Sequence changes in a minibinder against ribosomal protein eL22x

The target was the eukaryotic large ribosomal subunit protein eL22x.

Target sequence: MARVGAKSSGAGAKKKGVSFVIDCSKPVDDTILEIATLEKFLQERIKVRGKAGALGNSVSITRYNGKINVNANSNFSKRYLKYLTKKYLKKYNLRDWLRVIASNKDKNVYEVRYFRIDDEVASYEED

Starting minibinder sequence: SEEERLARARSKYVQRKAALKLKLAFSRVKSGMLTLEEALAAADEIERSFNEEAKGFSEETKAKMKRLFKVYRRRIREQAIASQ

This is the structural model for those sequences.
């Protein structure tokens, strides 16, 4: 009985991956940011070999508890993720209240945080 | 007391969150991301959520926020008409 069908599993098997997190826990919990729209935006906009929306096996995007996990090959940069996340915030009119900040505790984590939330609930006159 | 300070801080946070959501709905009507109907539905949900979180708040605070909701519904309607 001859052995048949040895799989060619060697192509691209060398893994040097990077993993990043976008932590949107606070604005998601406040229902300010909808995590599914961020996930979809990243799936549609991340370019692989110059082509957007064709992630294949090069980039994996998942969501978990108000966070986005991005697992990618070594060609994917942390700065590129920040850039796209900022574009997302602008598209969804969140840029006036949210910023993308690198975590002090984990170099591979960005936090989406509130900044400068003024107290604009001072008395209103009814006209 | 610390309990009073925490209650004031929570009340302020709940009010700010509702106001932010109303501003966001208004901004999204202005940009064309929301229709009038969608933004008014969002305002209704924001008010419902506020009323749930505001149990125990002063009547002054509740009245202030009721005025805020009324003002923002008016602004949303005006913006939707202006964007036609």
């Amino acid at each position: 009985m001859a052995r048949v069908g040895a799989k060619s599993s060697g192509a691209g098997a060398k893994k040097k991956g990077v993993s990043f997190v976008i932590d949107c826990s606070k604005p998601v919990d406040d229902t300010i940011l909808e995590i599914a729209t961020l996930e979809k935006f990243l799936q549609e906009r991340i370019k692989v070999r110059g082509k957007a929306g064709a992630l294949g096996n090069s980039v994996s995007i998942t969501r978990y508890n108000g966070k986005i996990n991005v697992n990618a090959n070594s060609n994917f940069s942390k700065r590129y993720l920040k850039y796209l996340t900022k574009k997302y915030l602008k598209k969804y009119n969140l840029r006036d209240w949210l910023r993308v900040i690198a975590s002090n505790k984990d170099k591979n984590v960005y936090e989406v945080r509130y900044f400068r939330i003024d107290d604009e609930v001072a008395s209103y006159e009814e006209d | 007391s610390e309990e009073e300070r925490l209650a004031r801080a929570r009340s302020k946070y709940v009010q700010r969150k509702a106001a932010l959501k109303l501003k966001l709905a208004f901004s999204r009507v202005k940009s064309g991301m929301l229709t009038l109907e969608e933004a008014l539905a969002a305002a209704d949900e924001i008010e419902r959520s506020f009323n749930e979180e505001a149990k125990g708040f002063s009547e002054e605070t509740k009245a202030k926020m009721k005025r805020l909701f009324k003002v923002y519904r008016r602004r949303i309607r005006e913006q939707a008409i202006a964007s036609q």

All structures and all effects of sequence changes were computational predictions, not measurements.

The first variant had isoleucine in place of Leu20, a residue of the binder's first helix that lay against the target's Ile32, Trp97 and Tyr114. Predicted affinity was higher, and this became the best design so far. Isoleucine met the same hydrophobic residues, while the binder's Arg75 gained contact with the target's Tyr124. The branched shape may have suited this setting, although the local contacts did not explain the gain.

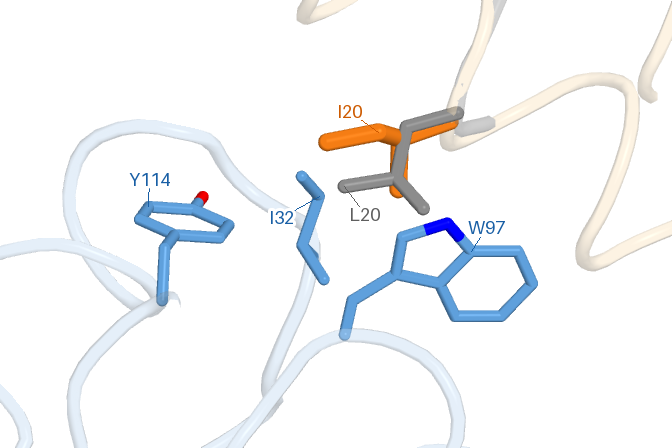
Isoleucine (orange) in place of Leu20 (gray), with the target's Ile32, Trp97 and Tyr114 in blue. Throughout, dashed lines are the polar contacts of just the one model drawn; the text goes by what most predictions agree on, which may be fewer bonds.

Arginine was then tried in place of Tyr13, which hydrogen-bonded to the target's Asp30 from the first helix and rested against it. Predicted affinity was far lower, so tyrosine stayed. Despite a charge complementary to aspartate, arginine made no lasting target contact, and the binder's Arg28 and Arg75 lost their packing against the target's Asn93 and Tyr124, respectively. The rigid ring probably positioned a hydrogen bond that the flexible side chain could not reproduce.

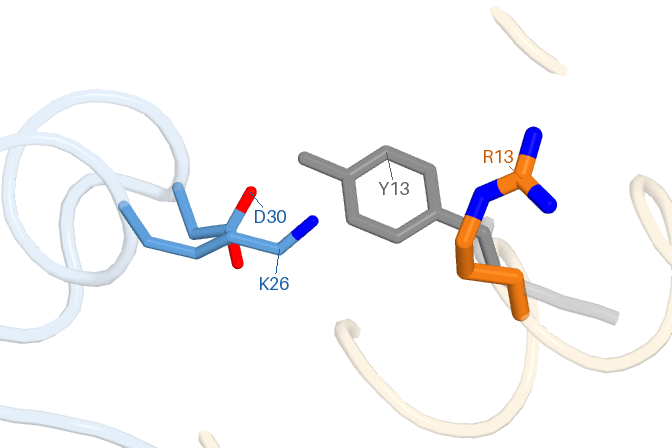
Arginine in place of Tyr13, with the target's Lys26 and Asp30.

One helical turn along, isoleucine went in place of Lys17, which had leaned on the target's Asp30. This raised predicted affinity and was carried forward with Ile20. The new residue kept that contact and also reached the target's Tyr114, while the binder's Leu24 met the target's Ile32. Nonpolar packing therefore seemed more useful here than a positive charge, even beside an aspartate.

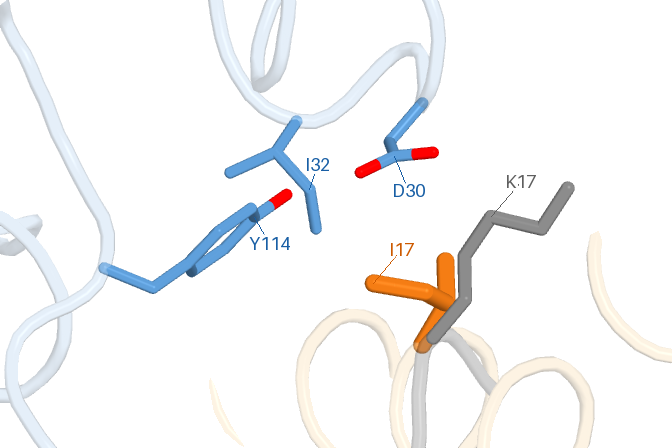
Isoleucine in place of Lys17, with the target's Asp30, Ile32 and Tyr114.

In the third helix, valine was tested in place of Leu68, which only grazed the target's Tyr124. Predicted affinity was essentially unchanged, and leucine was retained. Valine sat more firmly against the tyrosine, but either aliphatic side chain appeared adequate there.

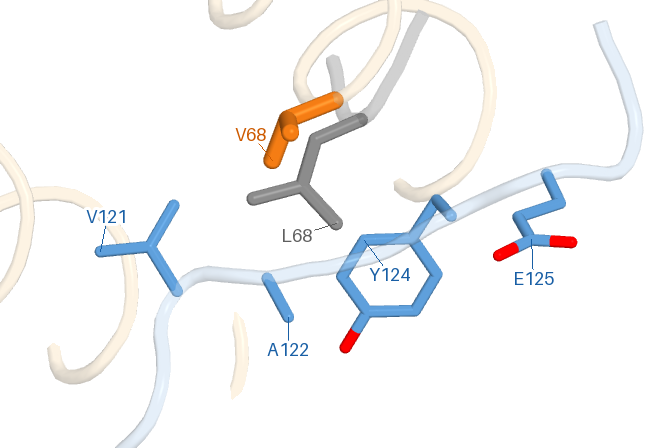
Valine in place of Leu68, with the target's Val121, Ala122, Tyr124 and Glu125.

The next variant combined leucine in place of Ser31, in the first helix, with serine in place of Arg67 and asparagine in place of Arg75, in the third. Ser31 had lightly touched the target's Asn93, Arg67 its Glu125, and Arg75 its Glu126 and Asp127. Predicted affinity fell sharply, and the variant was set aside. None of the new residues held a contact, and the binder's Ser27 lost its backbone hydrogen bond to the target's Asn93. That loss, or the removal of positive charge near the target's acidic tail, may have been responsible.

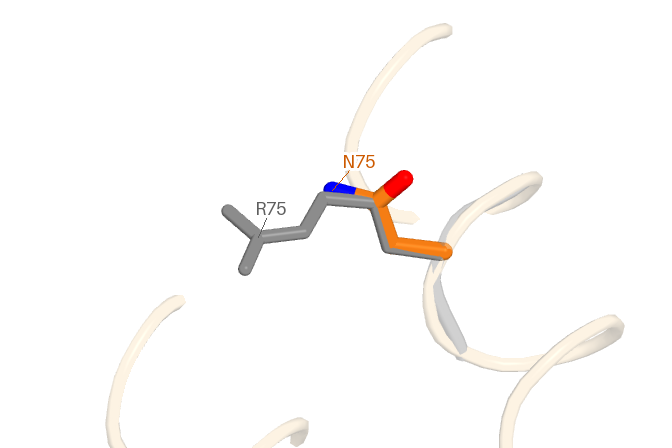
Asparagine in place of Arg75, with the earlier binder laid onto the new pose and no target residue near enough to draw.

Phenylalanine was next put in place of Ile20, then in contact with the target's Ile32 and Trp97. The variant had lower predicted affinity and was not kept. The ring preserved those contacts and extended to the target's Tyr114 and Ile117, and Met33, in a binder loop, met the target's Asn93. However, the binder's Leu24 lost the target's Ile32, suggesting that the extra bulk disturbed neighbouring packing.

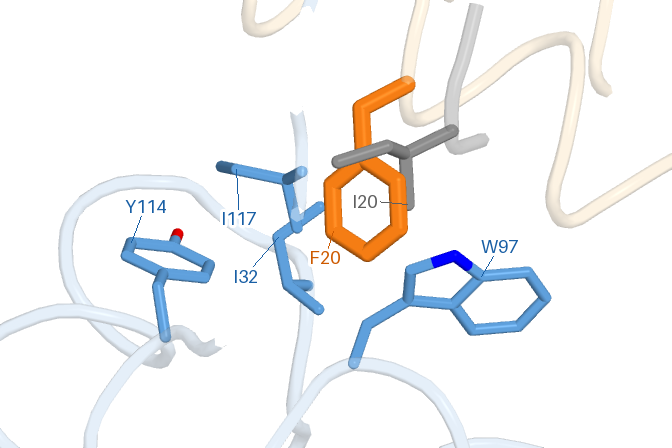
Phenylalanine in place of Ile20, with the target's Ile32, Trp97, Tyr114 and Ile117.

Adjacent positions in the first helix received leucine in place of Gln15, glutamate in place of Arg16 and lysine in place of Ile17. Gln15 had no stable partner, Arg16 skimmed the target's Tyr114, Arg116, Asp118 and Val121, and Ile17 lay against its Asp30 and Tyr114. Predicted affinity was much lower, and all three changes were dropped. The binder shifted, bringing Leu15 onto the target's Val121 and Glu16 onto its Ile117 and Val121, while Lys17 touched only its Asp30. New contacts formed elsewhere, but the binder's Ser27 lost its hydrogen bonds to the target's Asn93. The shift and the return of lysine plausibly both contributed.

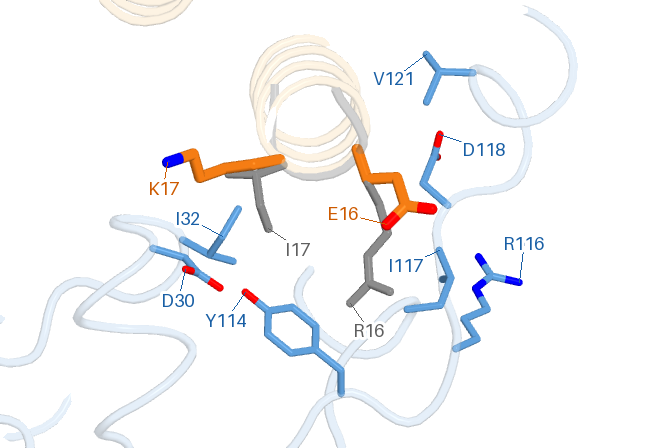
Glutamate in place of Arg16 and lysine in place of Ile17, with target residues including Asp30, Tyr114, Ile117 and Val121.

Another variant carried arginine in place of Tyr13, lysine in place of Ile17 and leucine in place of Ile20. Tyr13 had touched the target's Lys26 and hydrogen-bonded to its Asp30, while the isoleucines together covered its Asp30, Ile32, Trp97 and Tyr114. A large drop in predicted affinity left the best design so far intact. Arg13 again found no steady partner and Lys17 lost the target's Tyr114, although Leu20 reached it. Each change was unfavourable in the earlier single comparisons, with the loss of tyrosine likely to have cost most.

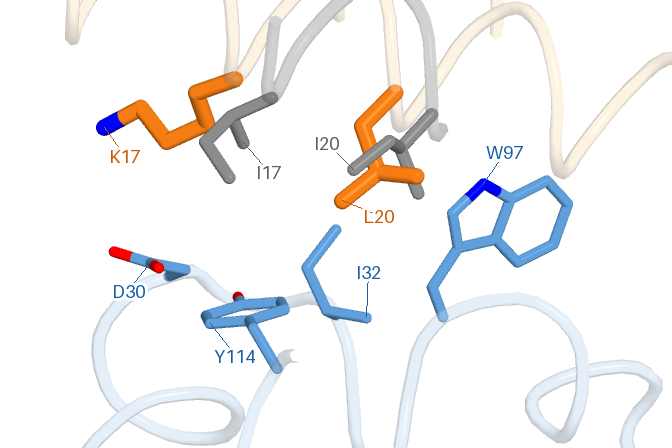
Leucine in place of Ile20 and lysine in place of Ile17, with the target's Asp30, Ile32, Trp97 and Tyr114.

Histidine was tried in place of Arg67, which brushed the target's Glu125 from the third helix. Predicted affinity hardly moved, and arginine remained. Histidine made the same glancing contact, suggesting that a full positive charge at this position mattered little.

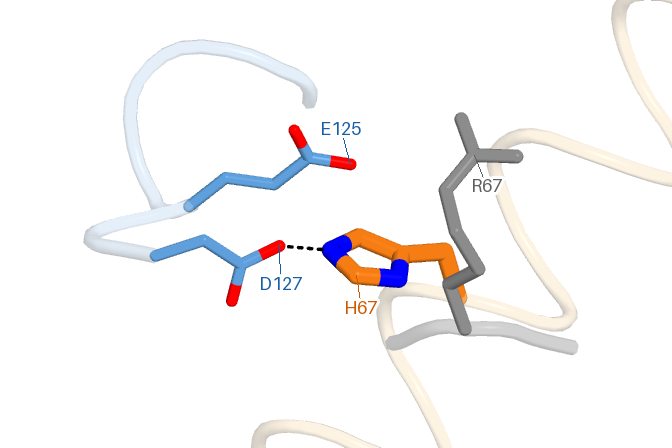
Histidine in place of Arg67, with the target's Glu125 and Asp127.

The first helix then received leucine in place of Ile20, isoleucine in place of Leu24 and tryptophan in place of Arg28. Ile20 and Leu24 had shared the target's Ile32 and Trp97, with Leu24 also reaching its Asn93 and Leu94. Arg28 had touched the target's Asn93 and hydrogen-bonded to its Tyr92 backbone. Predicted affinity was about the same, and the changes were not adopted. Leu20 added the target's Tyr114, Ile24 lost its Asn93, and Trp28 kept the arginine's contacts while also lying against its Tyr92. The chemistry may have been sufficiently conserved, or gains and losses may have cancelled.

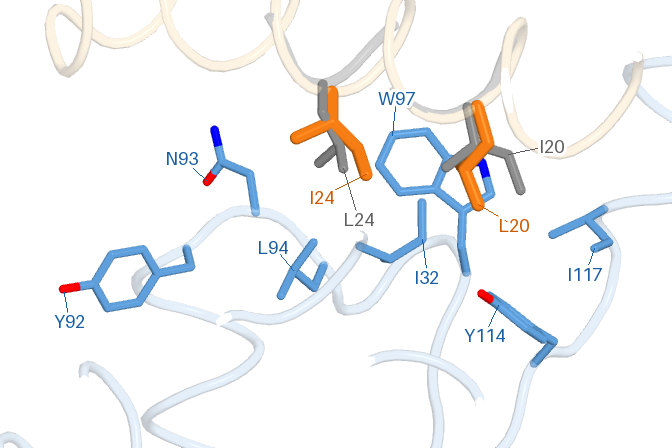
Isoleucine in place of Leu24 and leucine in place of Ile20, with target residues including Ile32, Asn93, Leu94 and Trp97.

Asparagine was tested in place of Ile17, which bridged the target's Asp30 and Tyr114. Predicted affinity was lower, so isoleucine stayed. Asparagine made only faint contact with the target's Asp30 and Ile32, and the binder's Ser27 lost its backbone hydrogen bond to the target's Asn93. Taken with the lysine result, this suggested a preference for a nonpolar side chain.

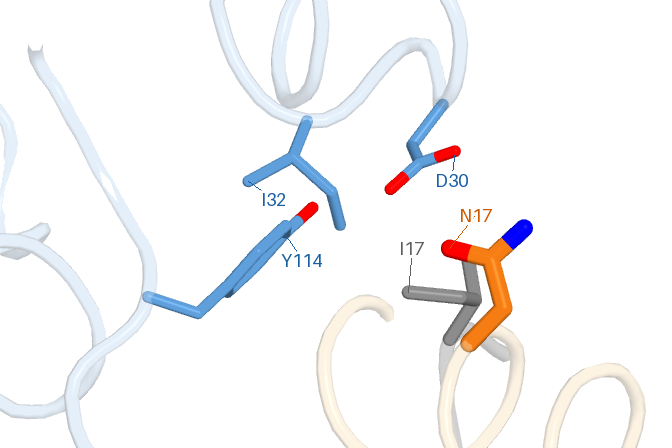
Asparagine in place of Ile17, with the target's Asp30, Ile32 and Tyr114.

Serine in place of Arg16 was combined with valine in place of Leu68 and glycine in place of Tyr72, the latter two in the third helix. Arg16 had loosely touched the target's Tyr114, Arg116, Asp118 and Val121, Leu68 had grazed its Tyr124, and Tyr72 had no consistent partner. Predicted affinity rose, making this the best design so far. Ser16 hydrogen-bonded to the backbone of the target's Ile117, and Val68 rested on its Tyr124, which Gly72 just reached. The binder's Tyr13, Ile17 and Ala19 also gained the target's Ile117, Ile32 and Glu120, respectively. Smaller side chains may have let the target's C-terminal region settle closer. No single change could be credited, although valine alone had made no clear difference.

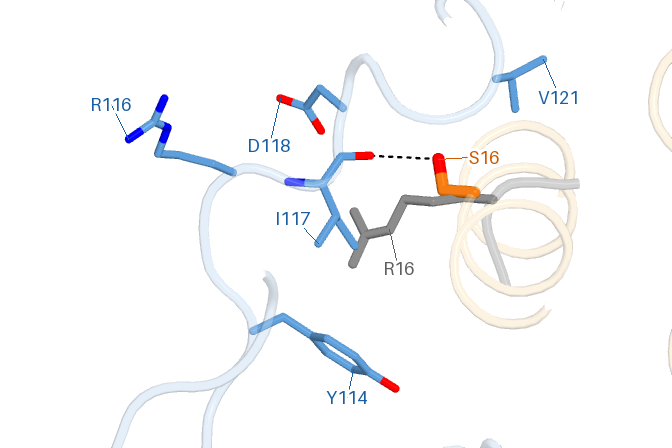
Serine in place of Arg16, with the target's Tyr114, Arg116, Ile117, Asp118 and Val121.

On this background, leucine went in place of Ile20, which now contacted the target's Ile32, Trp97, Ile117 and Glu120. There was little difference in predicted affinity, and isoleucine was retained. Leucine exchanged the target's Glu120 for Tyr114, and the binder's Ser16 gained some packing while its Tyr13, Ile17 and Ser27 lost some. Isoleucine's earlier advantage thus appeared to depend on its surroundings.

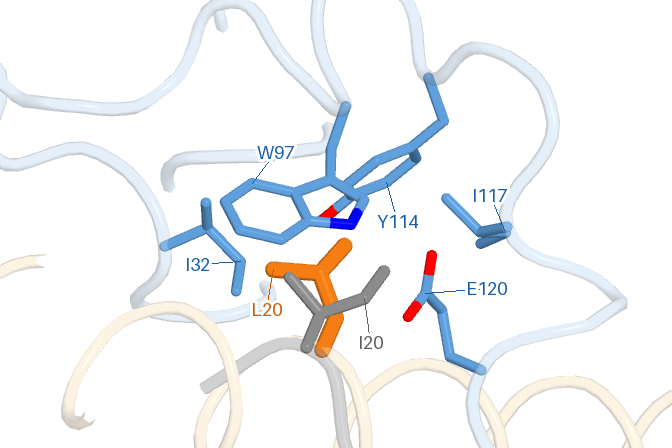
Leucine in place of Ile20, with the target's Ile32, Trp97, Tyr114, Ile117 and Glu120.

A further variant had asparagine in place of Ile20, isoleucine in place of Leu22 and lysine in place of Arg28. These first-helix residues had engaged, respectively, the patch around the target's Trp97, its Tyr124, and its Tyr92 and Asn93. Predicted affinity was far lower, and the variant was discarded. The binder could not be placed reliably, so no new contacts could be assigned. A polar amide facing the hydrophobic patch was a plausible cause, but it was not tested alone.

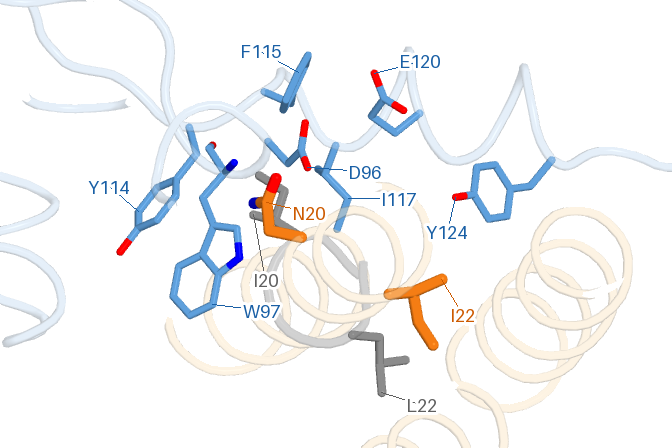
Asparagine in place of Ile20 and isoleucine in place of Leu22, with target residues including Trp97, Tyr114, Ile117 and Tyr124.

In the same helix, leucine in place of both Lys23 and Ser27 accompanied phenylalanine in place of Arg28. Lys23 had lain against the target's Trp97, formed a salt bridge with its Glu120 and hydrogen-bonded to its Ser123 and Tyr124. Ser27 and Arg28 had hydrogen-bonded to the target's Asn93 and Tyr92 backbone, respectively. Predicted affinity dropped steeply, and none of the changes was kept. No dependable arrangement of the complex emerged, possibly because nonpolar side chains could supply neither the salt bridge nor the side-chain hydrogen bonds.

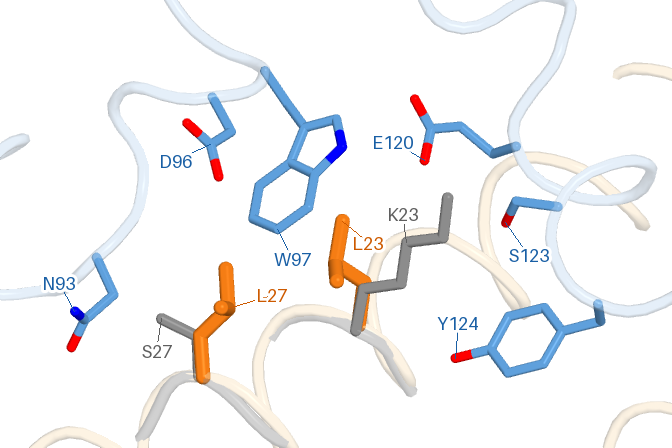
Leucine in place of Lys23 and Ser27, laid onto the earlier design's pose, with target residues including Asn93, Trp97, Glu120 and Ser123.

Histidine was tried in place of Tyr13, which lay against the target's Lys26, Asp30 and Ile117 and hydrogen-bonded to the aspartate. The result was a much lower predicted affinity, and tyrosine was kept. The modelled complex was too uncertain to show new contacts. Histidine, though aromatic, is shorter, and together with the arginine result this suggested that both the ring and the reach of its hydroxyl mattered.

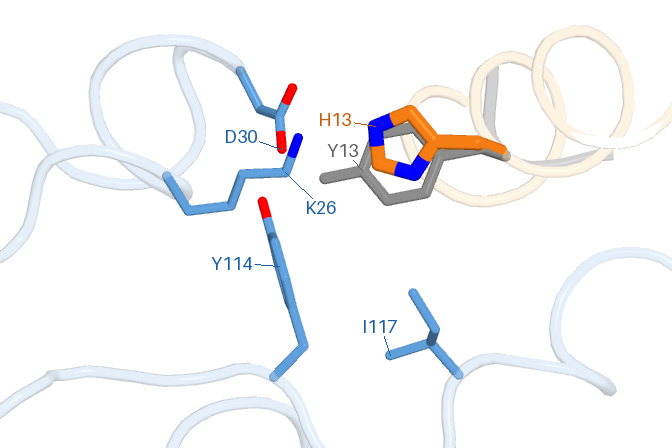
Histidine in place of Tyr13, laid onto the earlier design's pose, with the target's Lys26, Asp30, Tyr114 and Ile117.

The best design overall differed from the start by Ser16, Ile17, Ile20, Val68 and Gly72. Its predicted affinity was far higher than that of the starting design, and its interface was modelled with confidence.

Best design sequence: SEEERLARARSKYVQSIAAIKLKLAFSRVKSGMLTLEEALAAADEIERSFNEEAKGFSEETKAKMKRVFKVGRRRIREQAIASQ

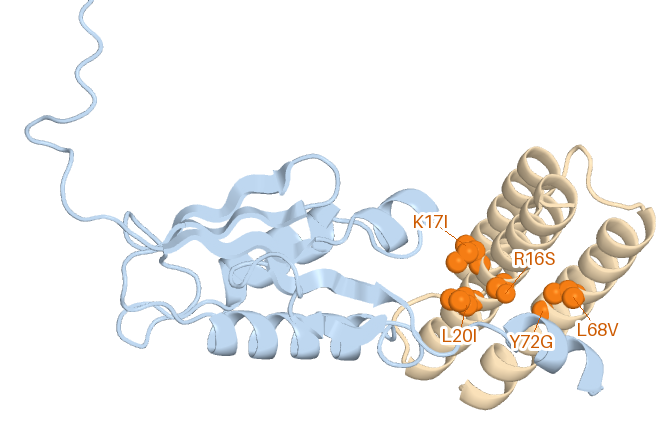
The whole complex, with the target in pale blue, the binder in pale orange and the side chains that differ from the start as orange spheres.

Overall, the predictions favoured an interface carried mainly by the binder's first helix. They preferred tyrosine at position 13, bonded to the target's Asp30, isoleucine at 17, and a medium-sized aliphatic residue at 20, which joined Leu24 on the hydrophobic surface around the target's Trp97. Polar contacts bordered this core, from Lys21 to the target's Asp30 and Thr31, from Lys23 to its Glu120, and from Ser27, Arg28 and Ser31 to its loop at Tyr92 and Asn93, although none was tested singly. Smaller residues at 16, 68 and 72 were favoured as a group, with the binder's Val68, Val71 and Arg75 meeting the target's Tyr124. The predictions weighed against arginine or histidine at 13, lysine or asparagine at 17, and phenylalanine at 20. They also disfavoured combinations that made position 20 polar, made 23, 27 and 28 nonpolar, or removed Ser31 along with the arginines facing the target's acidic tail.